Interviewer: The target is a putative pterin-4-alpha-carbinolamine dehydratase from Alphaproteobacteria.

Target sequence: MPDIAAAMLQGWSAQTGPREALSKTFTFASFADAIQWMVQIAAEADRLDHHPEWFNVYDRVEVCLTTHDAGGVTTLDLALARFMDAAFSK

Starting nanobody, numbered sequentially along the chain: QVQLVESGGGLVQTGGSLRLSCAASGRTDRINYMGWFRQAPGKEREFVSSITWLSGRTFYANSVKGRFTISRDNAKNTVYLQMNSLKAEDTAVYYCAANTNGNVPNDDLEGYDYWGQGTQVTVSS

Predicted structure:
Amino acid sequence: MPDIAAAMLQGWSAQTGPREALSKTFTFASFADAIQWMVQIAAEADRLDHHPEWFNVYDRVEVCLTTHDAGGVTTLDLALARFMDAAFSK
Amino acid sequence: QVQLVESGGGLVQTGGSLRLSCAASGRTDRINYMGWFRQAPGKEREFVSSITWLSGRTFYANSVKGRFTISRDNAKNTVYLQMNSLKAEDTAVYYCAANTNGNVPNDDLEGYDYWGQGTQVTVSS
């Protein structure tokens, strides 16, 4: 499932262990841009009631999407991944 | 401006183990993920394993899952590939690689902009 989900997206990698997940690193021009993007994603995550695991260091945000109670990747992960990509491209 | 140096290759019998190392230097603060690829004679270079730099999430080709383990030592800027239960088909030159420009899947060869010189692994019966 995760490798099919990754194929439907741009730049996302399928993780099969220890838990199924989608992973992508976003690089921004500045820390402020990274934070602004994360704030935009946070609003959508709350709307979906589905939230990412992510690390921010300076201009980079390393994202992992998985559905914890499903133990893997679901359509909610895909929806959030698409939103992240759309918000990044703007 | 990332330099990668592999080590640990050699000759080993089927069923044996080897541990490869890749020491990164230079602008290592720019690394998003590092990976291992391999190339057997007459074949195309293929993905083996990768690890994300910040969180340490790991990825494996199906052919090596359960036998190979990628890890990193943050203090040494070094990535390791522990190869167990080696088979003849694992014989290849193994290359360490790094991505610094993002936006490409970490199992995609085209996403890696820095490469090491390669280290030979030979598995004999």

Designer: All structures and binding outcomes here are computed predictions, not laboratory measurements.

Interviewer: What does the binder mutation R57K do?

Designer: R57 lies against the target's Q15 and C64 and forms a salt bridge with E53. The mutation is predicted to diminish binding. No reliable pose emerges, so I can only infer that positive charge alone cannot replace arginine here.

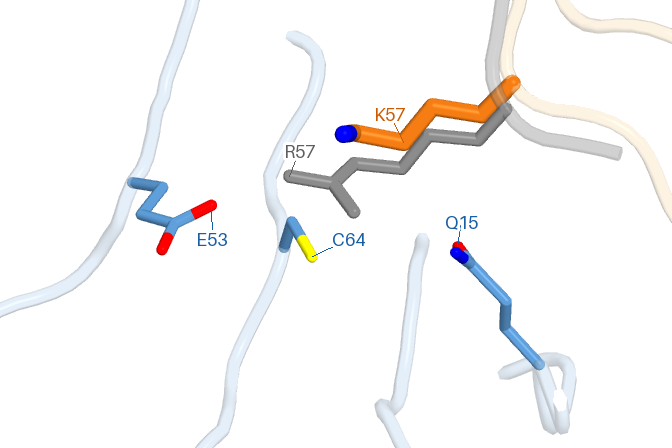
R57K near target Q15, E53 and C64, with the old side chain gray, the new one orange and target residues blue. Only one of the repeated predictions is pictured each time, with dashes for its possible hydrogen bonds; the text follows the consensus of the predictions, so the two can differ.

Interviewer: And I31L+L54T+R57K+F59L?

Designer: Besides R57, this replaces I31, which has a backbone hydrogen bond with target R60; L54, touching target V57 and E62; and F59, against target A14, Q15 and S23. Predicted binding is weaker. The placement is uncertain, and R57K may account for some of the loss.

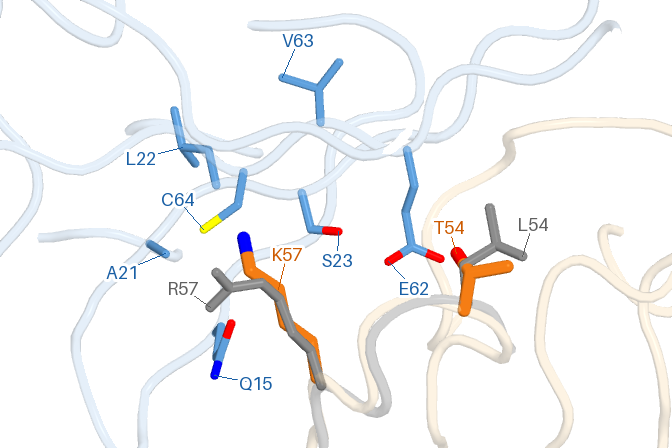
L54T and R57K laid onto the reference pose, with target Q15, A21 to S23 and E62 to C64.

Interviewer: How does R30S+L54G fare?

Designer: R30 forms a salt bridge with target D59, while L54 rests on target V57 and E62. This is a poorer predicted binder, without a dependable pose. Losing either the charge pair or leucine's nonpolar bulk could be responsible.

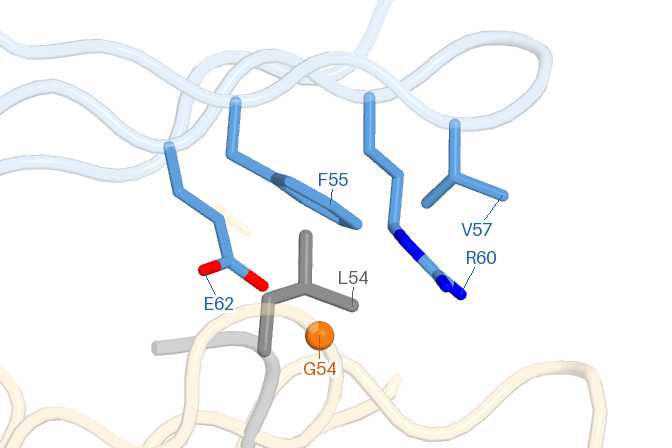
L54G with target F55, V57, R60 and E62.

Interviewer: What about D29F?

Designer: D29 makes a backbone hydrogen bond with target R60. The variant is inferior by the score, so the starting design remains the reference. Its pose is too uncertain for contacts to explain why.

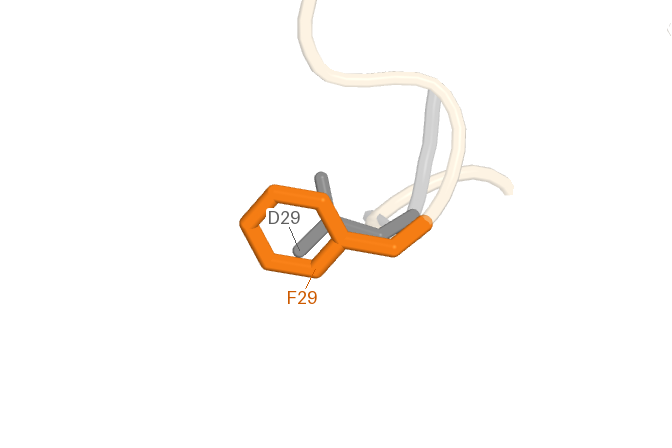
D29F, with no target residue close enough to draw.

Interviewer: What happens with R30Y+S55M+G56R+R57L?

Designer: R30 and R57 pair with target D59 and E53, respectively. S55 touches target F55 and hydrogen-bonds to E62, and G56 has no steady partner. The combination is predicted to boost binding and becomes the reference.

M55 spreads across target E53, F55, E62 and C64, and L57 also meets C64. Y30 has a backbone hydrogen bond with target R60, while R56 only grazes E62. Broader packing may outweigh the lost salt bridges, though no single mutation can take the credit.

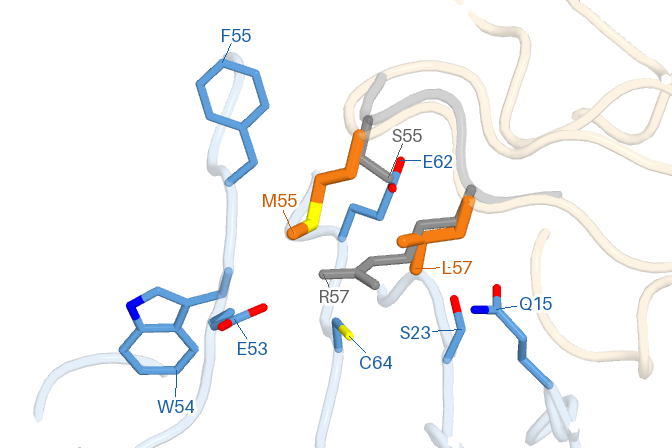
S55M and R57L with target Q15, S23, E53, W54, F55, E62 and C64.

Interviewer: How does T52S compare with that reference?

Designer: T52 hydrogen-bonds to target E62. With serine, the design is predicted to bind worse. The bond survives, and binder F59 gains contact with target S23, so the contacts offer no clear explanation. Perhaps threonine's methyl group helps orient its hydroxyl.

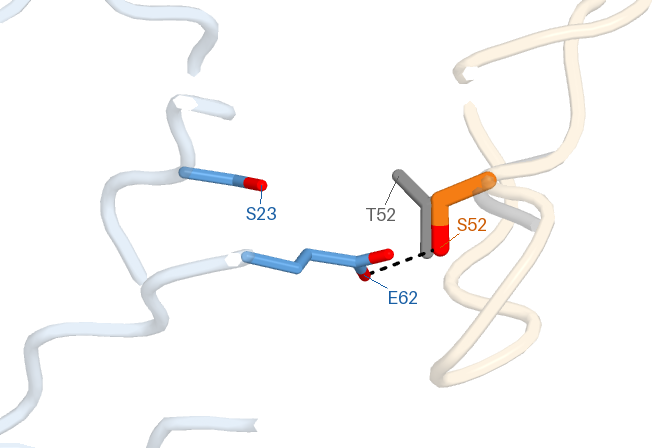
T52S with target S23 and E62.

Interviewer: What comes of F59M+V104L?

Designer: F59 sits against target S13, A14 and Q15, and V104 brushes target G11. Predicted binding is stronger, and both mutations carry forward.

Neither new side chain makes more than glancing contact. However, binder T58 now pairs backbone to backbone with target T16 and G17, and L57 reaches target Q15, while binder K65 loses its hydrogen bond to T16. Flexible methionine may let the neighboring backbone settle against this target strand, although F59M is not tested alone.

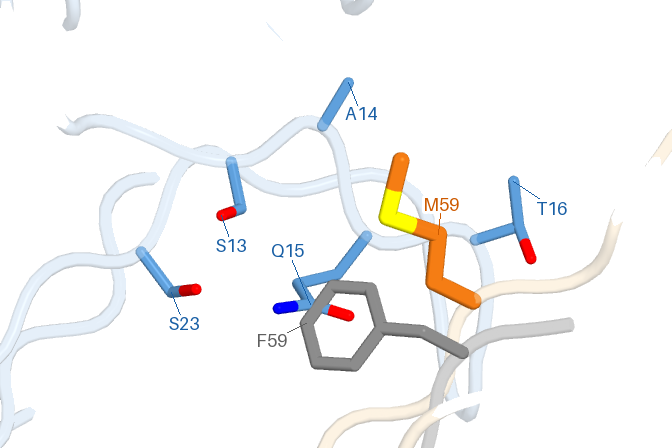
F59M with target S13, A14, Q15, T16 and S23.

Interviewer: And the round with L54P+L57A+T58S+N103S?

Designer: L54 covers target F55, V57 and E62, and L57 covers target Q15 and C64. T58 bonds to target T16 and G17, while N103 skims target G11. The variant is a far poorer predicted binder and cannot be placed reliably. Proline restricts the backbone and alanine removes packing surface, either of which might unsettle the CDR2 loop.

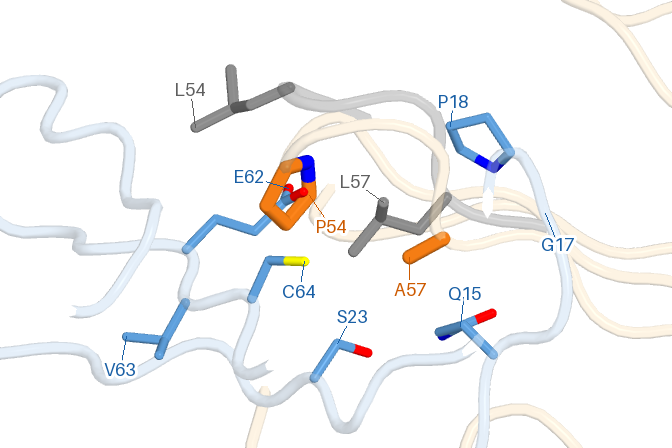
L54P and L57A laid onto the reference pose, with target Q15, G17, P18, S23 and E62 to C64.

Interviewer: What does L57R+M59F do?

Designer: L57 contacts target Q15 and C64, while M59 lightly touches target A14 through T16. Restoring the starting residues is predicted to diminish binding greatly. R57 regains the salt bridge with target E53, and F59 packs against target S13 through Q15 and S23. But binder T58 loses its backbone pairing with target T16 and G17, which suggests that this pairing matters more than the recovered contacts.

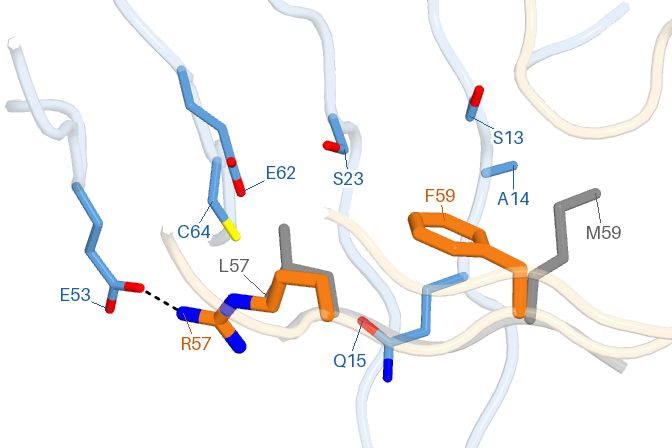
L57R and M59F with target S13, A14, Q15, S23, E53, E62 and C64.

Interviewer: What about T58K?

Designer: Besides its backbone pairing, T58 hydrogen-bonds through its side chain to the backbone of target G17. Predicted binding is much weaker. K58 still pairs with target T16 and adds a backbone hydrogen bond with Q15, but the bonds to G17 disappear. Threonine's short, hydroxyl-bearing side chain probably secures this stretch in a way long lysine cannot.

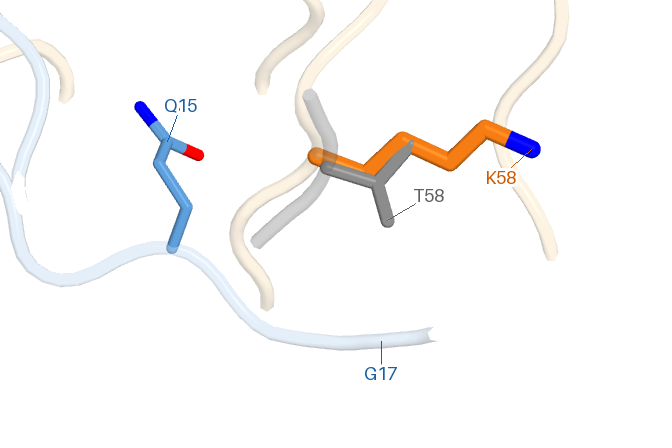
T58K with target Q15 and G17.

Interviewer: How does Y30R turn out?

Designer: Y30 has a backbone hydrogen bond with target R60. The reversion is superior by the score and becomes the reference. R30 keeps that bond and recovers the salt bridge with target D59, the likely source of the gain. The earlier combination containing R30Y may therefore have advanced despite that mutation.

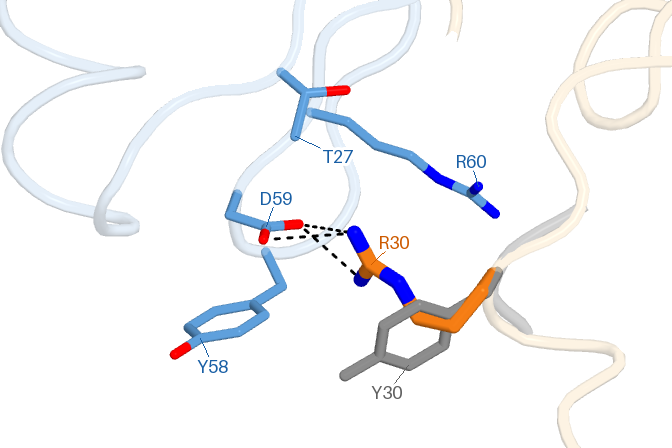
Y30R with target T27, Y58, D59 and R60.

Interviewer: What happens with I31E+T52R?

Designer: I31 has its backbone bond with target R60, and T52 both touches and hydrogen-bonds to target E62. The pair is predicted to bind far worse. E31 retains its bond, while R52 reaches target S23, K24 and T25. It still touches E62, but neither it nor binder L54 hydrogen-bonds there now. Arginine may be too bulky for this spot, though E31 could also contribute.

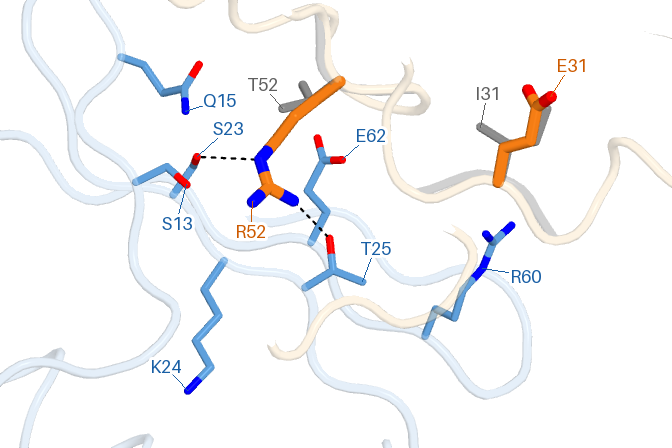
T52R and I31E with target S13, Q15, S23, K24, T25, R60 and E62.

Interviewer: And L57Q+T58R?

Designer: L57 rests on target Q15 and C64, beside T58's bonds to target T16 and G17. This is a poorer predicted binder. Q57 keeps the same partners, R58 keeps the backbone pairing, and binder N103 gains contact with target K24. The likely costs are the missing hydroxyl bond to G17 and a more polar side chain against C64.

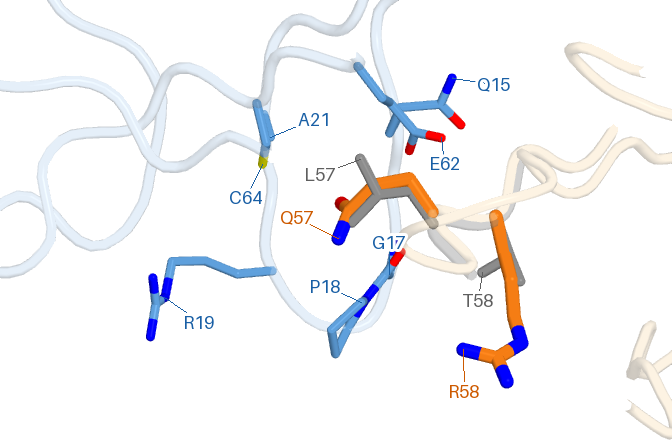
L57Q and T58R with target Q15, G17, P18, R19, A21, E62 and C64.

Interviewer: How does L54M+T58V+M59H+P105D fare?

Designer: L54 lies on target F55, V57 and E62, and T58 bonds to target T16 and G17. M59 skims target S13 through T16, and P105 sits against target G11. The result is far inferior by the score.

M54 adds contact with target R60 and H59 packs against T16, but V58 lacks the hydroxyl bond to G17. In CDR3, D105 gives up the G11 packing, N106 loses a hydrogen bond to target S13, and D107 comes near target D3. Lost bonds and repulsion between those aspartates could both contribute.

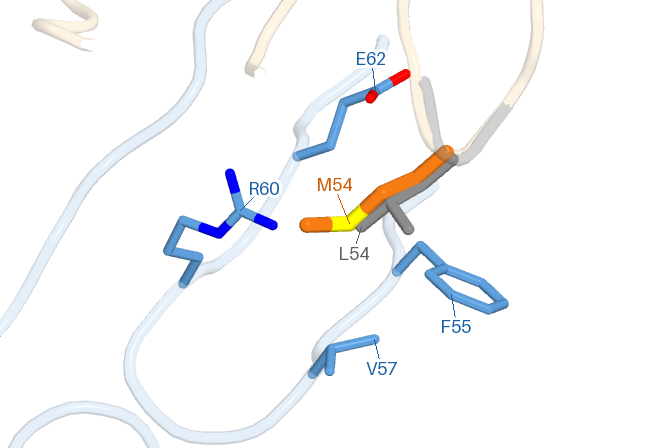
L54M with target F55, V57, R60 and E62.

Interviewer: What does N32Y do?

Designer: N32 touches target T25 and hydrogen-bonds to R60. Predicted binding is weaker. Y32 packs against target T25, T27 and R60 and bonds to T27, but the hydrogen bond to R60 is gone, as is binder R30's backbone bond there. The added surface apparently does not repay disturbing that polar network.

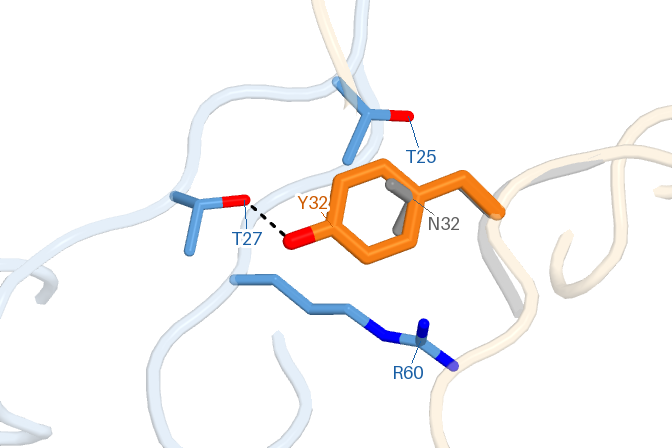
N32Y with target T25, T27 and R60.

Interviewer: And T58V alone?

Designer: T58 holds target T16 and G17 through its backbone, and G17 through its hydroxyl too. The variant is predicted to bind worse. Valine, nearly the same shape, preserves the backbone bonds and touches G17, but cannot make the side-chain bond. That points to the hydroxyl itself as useful.

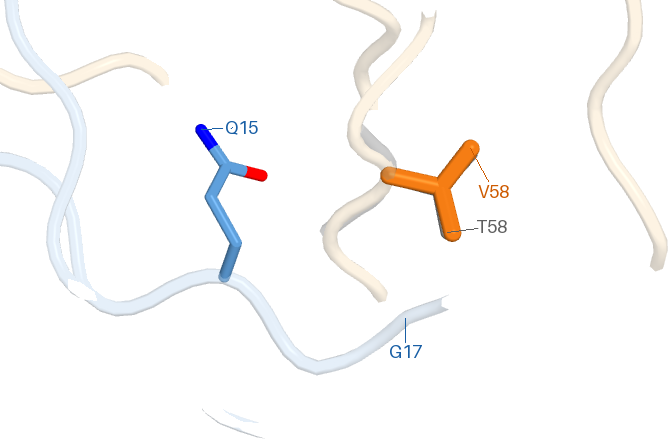
T58V with target Q15 and G17.

Interviewer: Which design comes out best overall?

Designer: The one carrying S55M+G56R+R57L+F59M+V104L. It is predicted to bind far better than the start, with a confidently modelled interface.

Its sequence: QVQLVESGGGLVQTGGSLRLSCAASGRTDRINYMGWFRQAPGKEREFVSSITWLMRLTMYANSVKGRFTISRDNAKNTVYLQMNSLKAEDTAVYYCAANTNGNLPNDDLEGYDYWGQGTQVTVSS

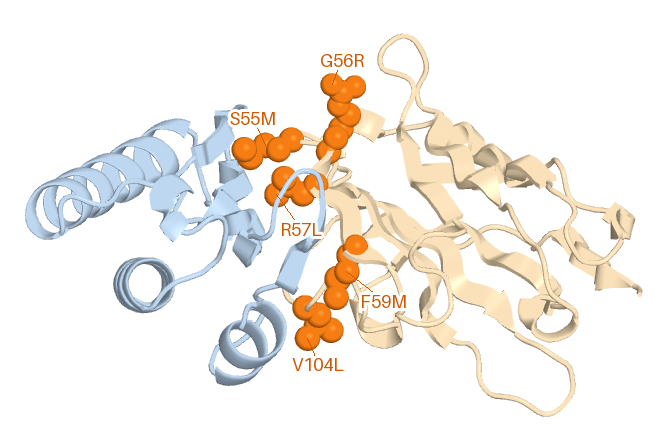
The whole final complex, with the target pale blue, the binder pale orange and side chains that differ from the start as orange spheres.

Interviewer: So what does this target want from a binder?

Designer: The predictions favor a CDR2 that lays nonpolar side chains across the target's strands: L54 over target F55 and V57, M55 over target E53 through F55 and C64, and L57 over target Q15 and C64. They favor threonine at binder position 52, bonding to target E62, and at 58, where the backbone pairs with target T16 and G17 and the hydroxyl adds a bond. That pairing appears with methionine or histidine at binder position 59, but not with phenylalanine.

In CDR1, they favor R30 opposite target D59, with a compact N32 and backbone bonds holding target R60. CDR3 contributes P105 against target G11 and N106 bonding to target S13 and Q15.

The changes to avoid are long basic residues at binder position 58, aromatics at 29 or 32 and, judging only from combined mutations, arginine at 52 or small residues and proline at 54. Across these predictions, extra contacts seldom make up for disturbing the hydrogen bonds to target G17, R60 and E62.